# Design review: a nanobody against SdhE

The target, FAD assembly factor SdhE from Alphaproteobacteria: MADPQAGQRKRLLFQSTRRGTKESDLILGGFAQAHLAGMDSGQLGRYSALLEQNDPDLLGWVIGTRTPPADHDNDVLALLIEFKNSLS

The starting nanobody: QVQLVESGGGSVQAGGSLRLSCAASGSTSSIVYMGWFRQAPGKEREGVAALFKIGGITYYADSVKGRFTVSLDNAKNTVYLQMNSLKPEDTALYYCAAGVRFTPSPLSPENYDYWGQGTQVTVSA

Predicted structure:
């Protein structure tokens, strides 16, 4: 059985690396390369929803300069924060 | 509350080098960017170089690329600006600045929250 989420993983990787700043490439692109292959369909959906947010909000939540709203304060955001912490 | 103290300014002949330092103290864990700015007499303050502390990403104004290098010593909370191949047009008051938020424009002074007093750099022909 082929991976039914393969197209979604490729699209999310592209979105994670094409947001227009070096900061987003480092944090979101790096995260996507490290984690997308291991995410289940629910996590891919939650990540997709995070990527729909603008970078000042999303990166603010990840860096810790803004409080995430409840509907984005989830396991994938926690993984993103953990990934960001590994870079420093 | 972040305090920034610049040092290392001075006078050099064209082609010379200087190294500026900026020591940060206080609530330094809140700092996301460290930047260097300059203002020549009669001109607006302009971005020279900036560093995003997470992962150490750097930015440079086109006029200084290849000549200036920004770097960070995390243990000392100190950012440096190595200035090589200096030109008379580099003469200015150089400021260190710290920003506490993500910005897509890290060389824009309006995105910085804390500022040092400035250190003079003078480059003679």
């Amino acid at each position: 059985m082929a991976d039914p989420q393969a197209g979604q993983r490729k699209r999310l990787l592209f979105q994670s690396t094409r947001r227009g700043t070096k900061e987003s490439d480092l944090i979101l692109g790096g995260f996507a390369q490290a984690h997308l292959a291991g995410m289940d369909s629910g996590q891919l959906g939650r990540y997709s929803a995070l990527l729909e947010q603008n970078d000042p909000d999303l990166l603010g939540w990840v860096i810790g300069t803004r409080t995430p709203p409840a509907d984005h304060d989830n396991d994938v955001l926690a993984l993103l924060i953990e990934f960001k912490n590994s870079l420093s | 509350q972040v305090q920034l103290v610049e040092s290392g300014g001075g006078s050099v002949q064209a082609g010379g080098s200087l190294r500026l330092s900026c020591a940060a103290s206080g609530s330094t864990s809140s700092i996301v960017y460290m930047g260097w700015f300059r203002q020549a007499p009669g001109k607006e303050r302009e971005g020279v170089a900036a560093l995003f502390k997470i992962g150490g990403i750097t930015y440079y104004a086109d006029s200084v690329k290849g000549r200036f290098t920004v770097s960070l010593d995390n243990a000392k909370n100190t950012v440096y600006l190595q200035m090589n191949s200096l030109k008379p047009e580099d003469t200015a008051l150089y400021y260190c600045a710290a920003g506490v938020r993500f910005t897509p424009s890290p060389l824009s002074p309006e995105n910085y929250d804390y500022w040092g007093q400035g250190t003079q750099v003078t480059v003679s022909a």

The site is mostly helical. Target residues L26, I27, L59, I63 and L87 offer hydrophobic surface, alongside the charged K22, E23, D55, R66 and K84. Numbering is sequential along each chain, with no antibody scheme applied. All structures and binding outcomes here are computed, and none is measured.

In the starting model, binder Y33 (CDR1) and Y59 (CDR2) hydrogen-bond to target E23, and binder F52 and I57 (CDR2) and F102 (CDR3) pack against it. Binder V32 and I54 rest on target I63. Each mutant is built on the running best and compared with it, and all mutations are in the binder.

## 1. F52Y/Y59F/V100A/F102Y

F52 packs against target E23, I27 and I63, and F102 against target T21, E23, D55 and L59. Y59 lies on target K22 and E23, hydrogen-bonding to the latter, while V100 grazes target T65. Predicted binding is greatly reduced, and no reliable pose emerges. The rings survive, but Y59F removes a hydrogen-bonding hydroxyl and the new tyrosines bring hydroxyls near hydrophobic surface. Either change could be costly.

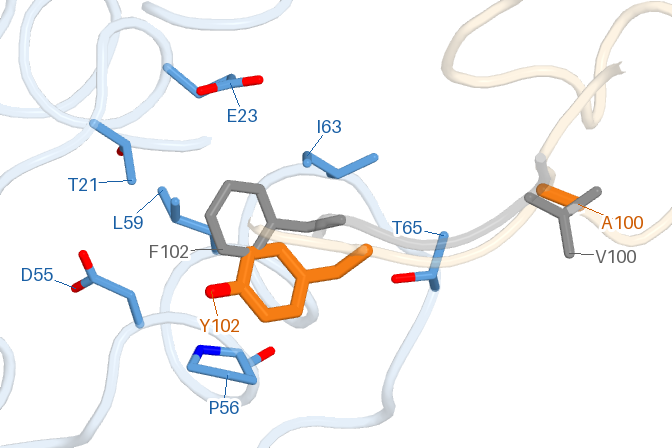
F102Y and V100A overlaid on the earlier pose near target T21, E23, D55, L59, I63 and T65, with old side chains gray, new ones orange and target residues blue. Dashes in these pictures mark polar contacts in a single prediction; a bond that most other predictions lack is treated as absent in the text.

## 2. Y59L/P104Q

Y59 contacts target K22 and E23, whereas P104 in CDR3 only brushes target T21. The calculation strongly disfavors the pair and cannot place the binder with confidence. Leucine cannot hydrogen-bond to the glutamate, and losing proline may also loosen CDR3.

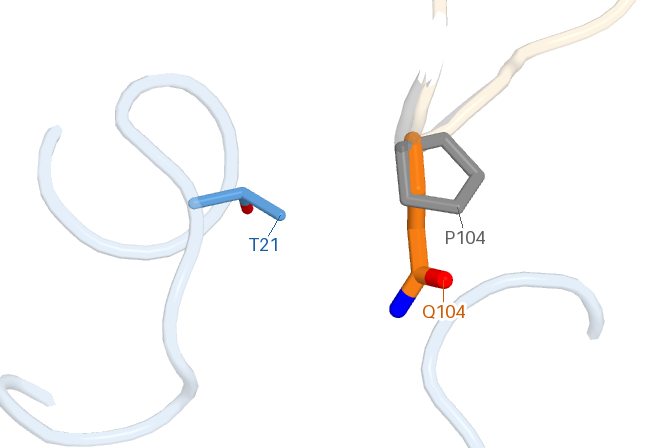
P104Q overlaid on the earlier pose, beside target T21.

## 3. I54V/T58P/Y59R/V100N

I54 sits against target I63, K84 and L87, and the T58 backbone hydrogen-bonds to target K22. Y59 bonds to target E23, and V100 lightly touches target T65. This mutant scores far below the running best, with no dependable pose. Three adjacent or nearby CDR2 contacts change together: valine offers less packing surface, proline constrains the backbone, and arginine replaces a flat ring. Their effects cannot be separated.

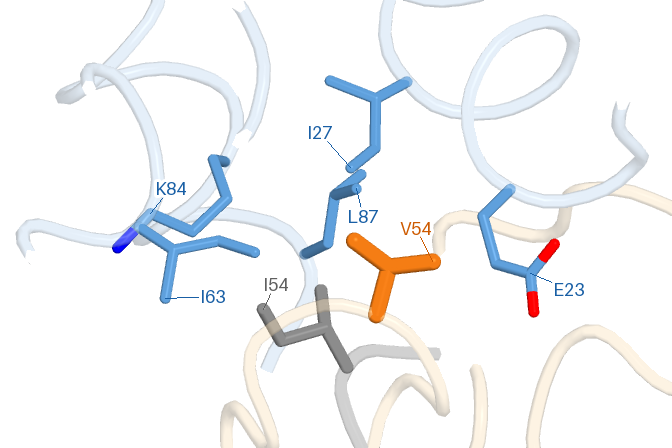
I54V with target E23, I27, I63, K84 and L87.

## 4. T58S/F102S

T58 reaches target K22 through its backbone, and the F102 ring covers target T21, E23, D55 and L59. The mutations are predicted to impair binding severely, leaving the pose uncertain. Serine retains the backbone groups at 58 but supplies almost none of the ring's surface at 102, so F102S is the likelier cause.

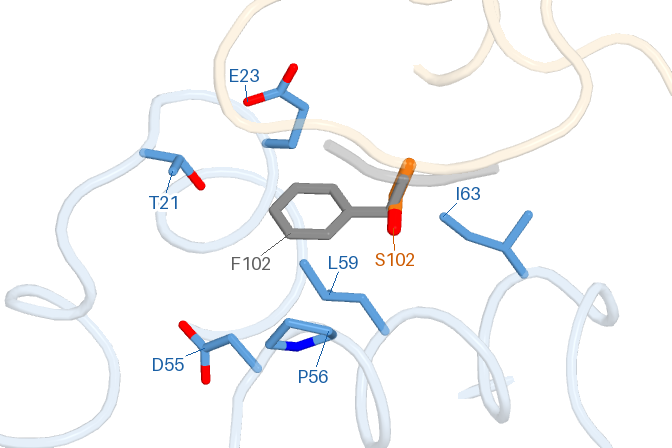
F102S among target T21, E23, D55, P56, L59 and I63.

## 5. F52I/I54F/I57L/F102Y

F52 and I54 share target I63, I57 packs on target K22, E23 and L26, and F102 lies against target E23 and L59. The combination is computed to be highly unfavorable, and no trustworthy complex forms. Moving the ring from 52 to 54 preserves hydrophobic character but changes shape, which may spoil the fit around target I63. F102Y is another suspect.

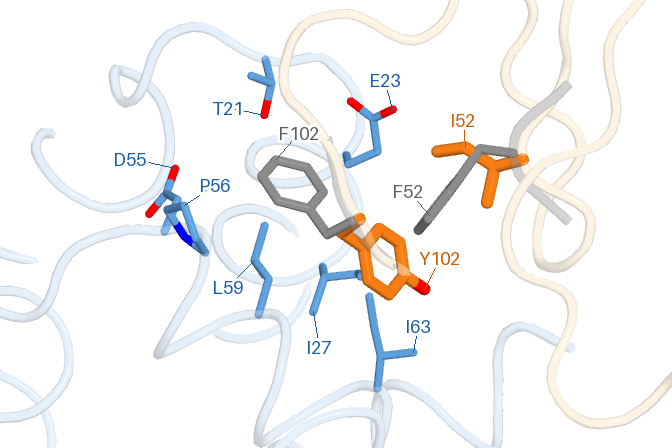
F102Y and F52I overlaid on the earlier pose, with target T21, E23, I27, D55, L59 and I63.

## 6. I57D/F102K

Both original side chains pack against target E23, with I57 also reaching target L26 and F102 target L59. Predicted binding falls sharply, and the binder has no settled placement. Aspartate would put negative charge beside the glutamate. Lysine might suit the nearby acids, but is probably a poor substitute for a ring against the leucine.

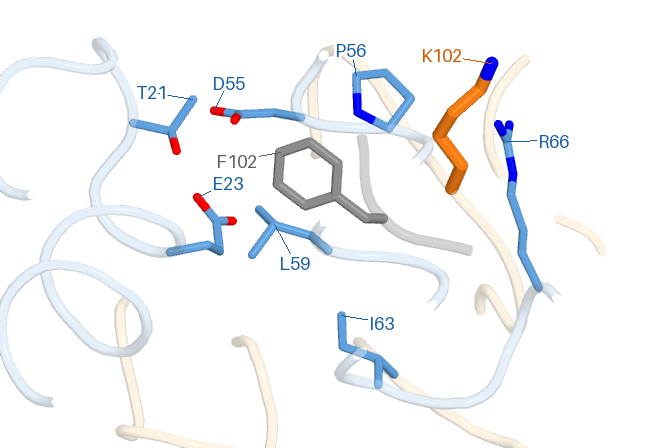
F102K overlaid on the earlier pose, near target E23, D55, L59, I63 and R66.

## 7. Y59R/P104S

Y59 packs along target K22 and bonds to target E23, while P104 has marginal contact with target T21. The mutant is heavily disfavored by the calculation and lacks a credible pose. Arginine could in principle pair with the glutamate, but it would also sit beside a positive lysine. The lost proline may contribute too.

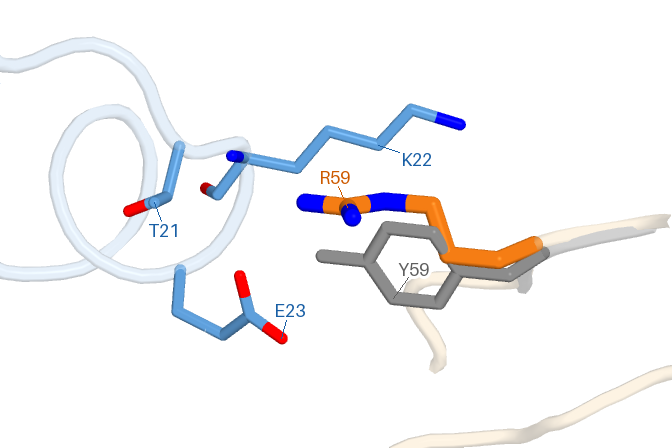
Y59R overlaid on the earlier pose, next to target T21, K22 and E23.

## 8. F52L/I57V/Y59S/F102L

All four original residues touch target E23, and between them they also cover target L26, I27, L59 and I63. The result scores far below the running best, with its binding mode unresolved. Every side chain shrinks and three rings disappear, which probably leaves too little surface to enclose the glutamate and its neighbors.

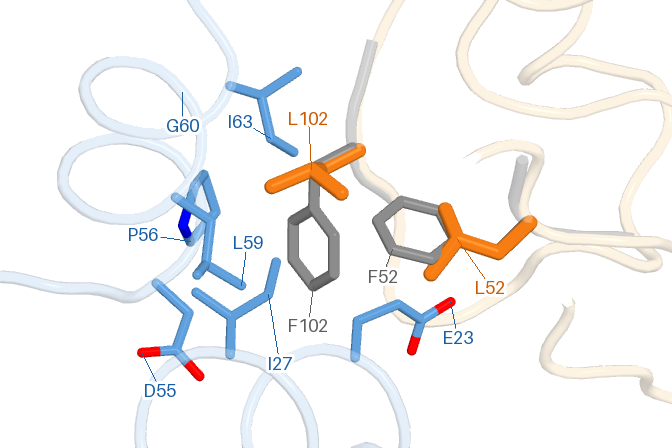
F102L and F52L overlaid on the earlier pose, with target E23, I27, D55, L59 and I63.

## 9. Y33H/T103Y

Y33 packs on target E23 and hydrogen-bonds to it, while T103 in CDR3 just reaches the same residue. A large loss of binding is predicted, and no convincing pose is found. Histidine can donate a hydrogen bond but is shorter than tyrosine, so it may fall short of the carboxylate. A bulky ring at 103 could also crowd the area.

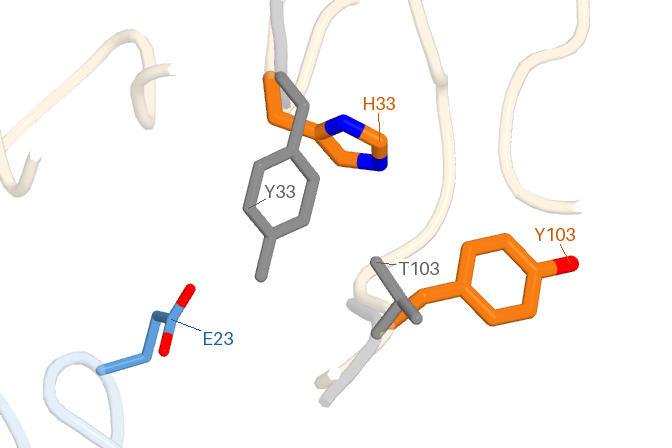
Y33H and T103Y overlaid on the earlier pose, around target E23.

## 10. Y59L/F102T

Y59 and F102 both flank target E23, the first also touching target K22 and the second target T21, D55 and L59. The calculation finds the pair very unfavorable and gives no reliable placement. Losing two rings and a hydrogen-bond donor probably strips away much of the support around the glutamate.

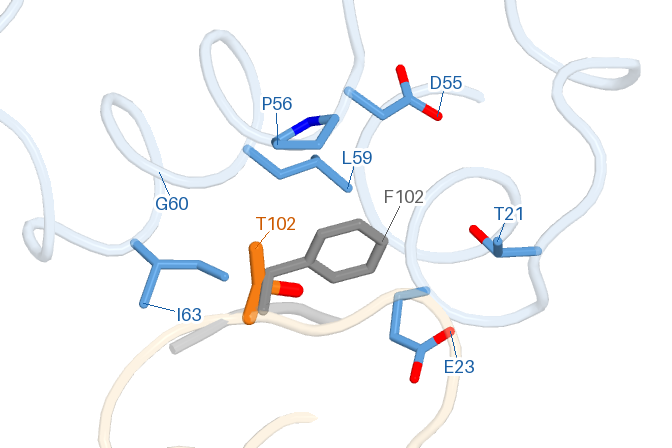
F102T overlaid on the earlier pose, with target T21, E23, D55, L59 and I63.

## 11. Y59D/P104Q

Y59 donates a hydrogen bond to target E23, and P104 skims target T21. Predicted binding is much reduced, without a well-defined pose. Aspartate would replace the glutamate's partner with a like charge. Because P104Q also appears in mutant 2, its own role remains open.

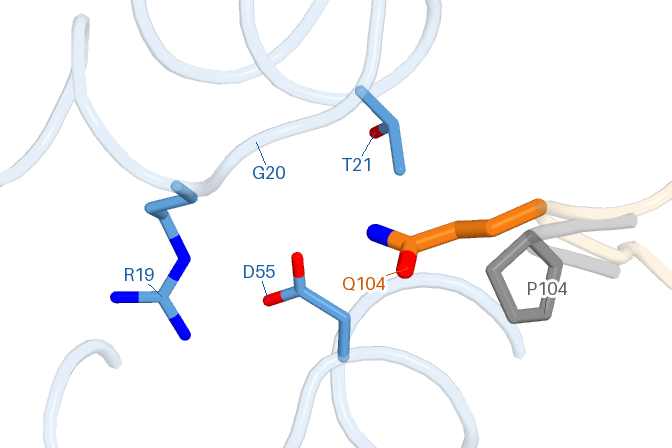
P104Q overlaid on the earlier pose, near target R19, G20, T21 and D55.

## 12. Y33R/I54N/G55A/Y59R

Y33 and Y59 are the hydrogen-bond donors to target E23. I54 packs on target I63, K84 and L87, and G55 lightly contacts target L26 and L87. The set is predicted to impair binding greatly, and the complex cannot be modelled with confidence. Opposite charge alone apparently does not replace the tyrosines' fit, although a polar residue at 54 or a methyl group at 55 could also explain the loss.

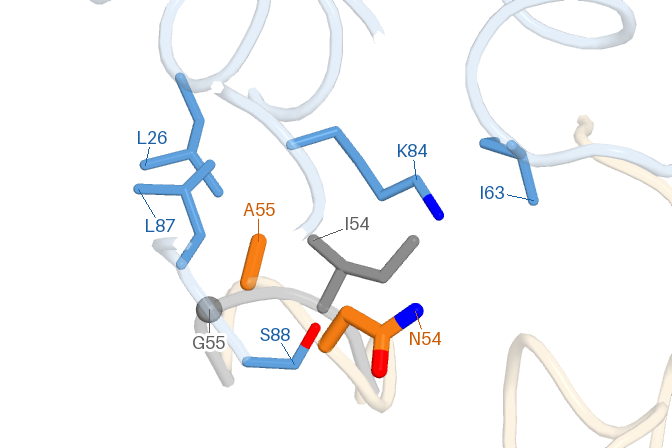
I54N and G55A overlaid on the earlier pose, with target L26, I63, K84, L87 and S88.

## 13. M34L/V100L

M34 in CDR1 has no lasting contact with the target, and V100 grazes target T65. Predicted binding is improved, and this mutant becomes the running best. L34 still makes no steady contact and L100 still only grazes T65, so the contacts do not explain the gain. Better packing within the nanobody, supporting its loops, is one possibility.

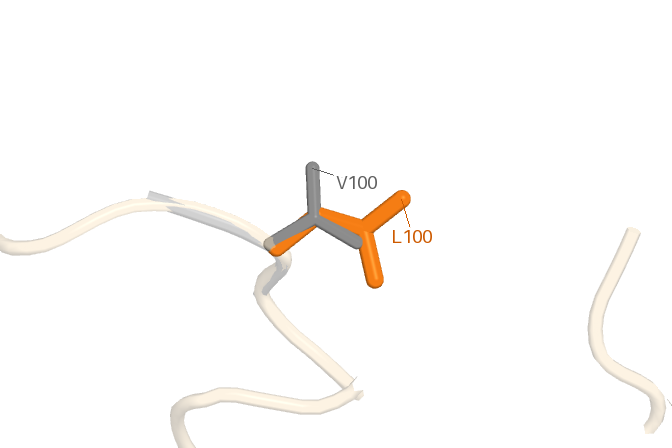
V100L, with no target residue near enough to be drawn.

## 14. G56R/L100S

G56 in CDR2 makes no steady target contact, and the newly installed L100 brushes target T65. The mutant scores below the running best, and neither mutation is retained. R56 lightly touches target S88, and S100 keeps the faint contact with T65. These small differences explain little, though position 100 may benefit from hydrophobic bulk that serine lacks.

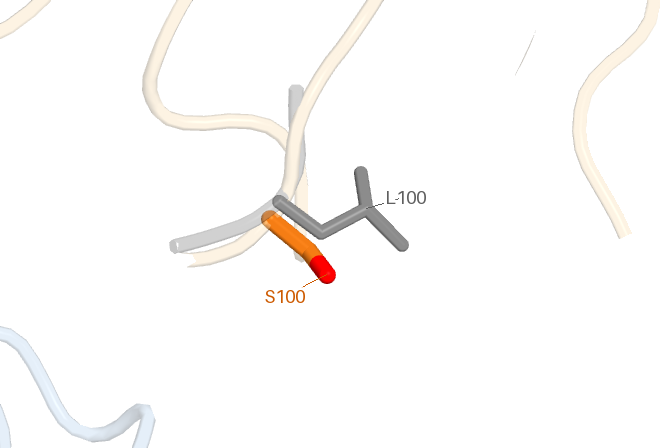
L100S, with no target residue within drawing range.

## 15. G56R/I57L

G56 has no regular partner on the target, while I57 packs against target K22, E23 and L26. The calculation favors this pair, which joins M34L/V100L in the running best. L57 keeps the same partners, and R56 makes no steady contact. Leucine's different branching may fit this surface better, but neither mutation is tested alone. Their success here points toward L100S as the liability in mutant 14, and toward the companions of I57L in mutant 5.

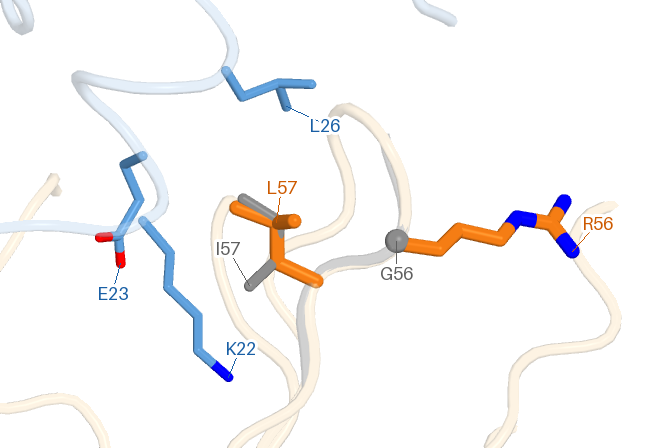
I57L and G56R, with target K22, E23 and L26.

## 16. I54T/L100N

I54 packs against target I63, K84 and L87, and L100 sits at the edge of target T65. Predicted binding drops steeply, and no dependable pose remains. Threonine keeps the branching of isoleucine but is smaller and polar, probably a poor match for this largely hydrophobic patch. Asparagine at 100 may add to the cost.

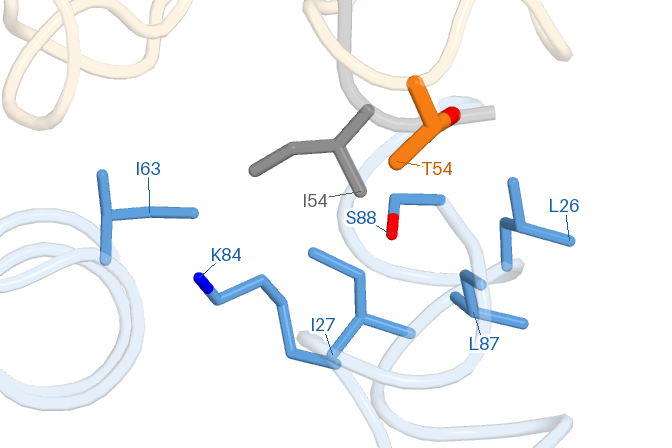
I54T among target L26, I27, I63, K84, L87 and S88.

## 17. F52Y/G55R/Y59W/P104V

F52 contacts target E23, I27 and I63, and Y59 contacts target K22 and E23. G55 lies close to target L26 and L87, and P104 to target T21. The mutations are computed to be strongly unfavorable, with the pose left undetermined. All four add bulk, so crowding is plausible. Tryptophan also moves the hydrogen-bond donor away from where tyrosine holds it.

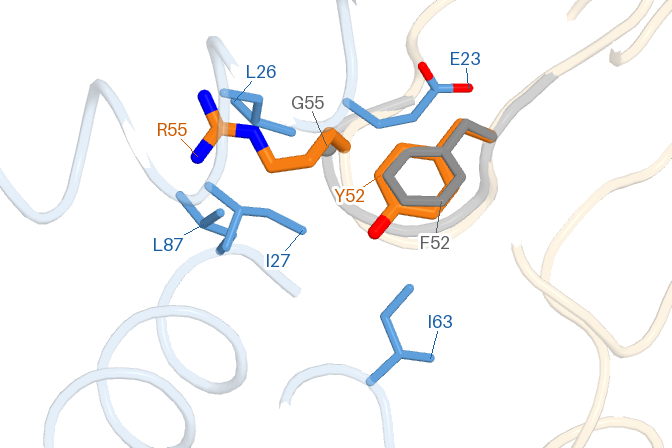
F52Y and G55R overlaid on the earlier pose, with target E23, L26, I27, I63 and L87.

## 18. Y59R/P104N

Y59 still packs on target K22 and bonds to target E23, and P104 still skims target T21. The mutant scores far below the running best and yields no credible complex. This echoes mutant 7, suggesting that the mutations kept since then do not compensate for losing the tyrosine and proline together.

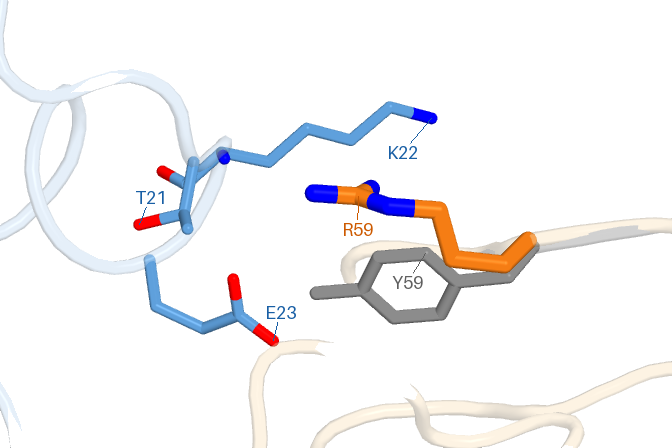
Y59R overlaid on the earlier pose, beside target T21, K22 and E23.

## 19. G99L/R101E/T103N/S105D

Of these CDR3 residues, G99, R101 and S105 have no steady target contact, and T103 just touches target E23. The set is predicted to improve binding and is carried forward. E101 forms a salt bridge with target R66, and the binder's G55 gains a backbone-to-backbone hydrogen bond with target S88. N103 keeps the light touch on E23, while L99 and D105 make no lasting contact. Turning a like charge near R66 into an opposite one is the clearest explanation, though R101E is not isolated.

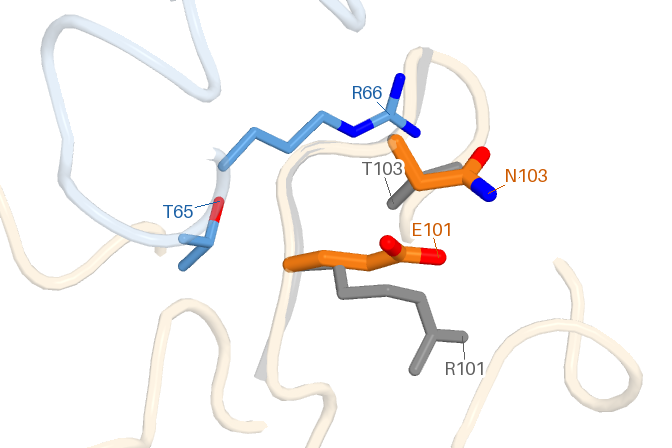
R101E and T103N, with target T65 and R66.

## The best design and what the target wants

Mutant 19 is the best design overall. It carries M34L/G56R/I57L/G99L/V100L/R101E/T103N/S105D, has a confidently modelled interface, and is predicted to bind far better than the starting nanobody.

Final sequence: QVQLVESGGGSVQAGGSLRLSCAASGSTSSIVYLGWFRQAPGKEREGVAALFKIGRLTYYADSVKGRFTVSLDNAKNTVYLQMNSLKPEDTALYYCAALLEFNPDPLSPENYDYWGQGTQVTVSA

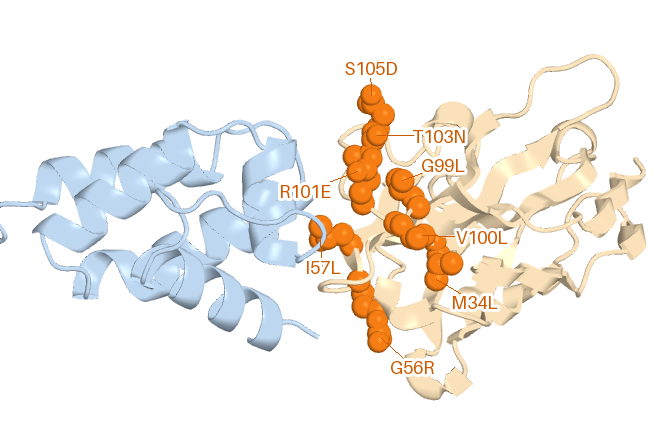
The whole final complex, with the target pale blue, the binder pale orange and side chains that differ from the start as orange spheres.

The predictions favor a closely fitted aromatic surround for target E23. Binder Y33 and Y59 supply the hydrogen bonds, F52 bridges to target I27 and I63, and F102 finishes against target E23, D55, P56 and L59. Aliphatic side chains complete the packing: binder V32 on target I63, I54 on target I63, K84 and L87, and L57 on target K22, E23 and L26. The binder's backbone at G55 and T58 bonds to target S88 and K22, respectively.

The computed gains come with that core preserved. They accompany an acid at binder position 101 facing target R66, leucines at 34, 57 and 100, and other changes with little direct contact. Since mutations always arrive in groups, these are best treated as favored combinations.

The calculations argue against replacing binder Y33, F52, I54, Y59 or F102, since every mutant that alters any of them loses its reliable pose, even when the replacement is chemically similar. They also caution against acids beside target E23, arginines in place of the tyrosines, and small or polar residues at binder position 100. Binder G55, T58 and P104 change only alongside core residues, so their tolerance is unknown and keeping them is the cautious choice.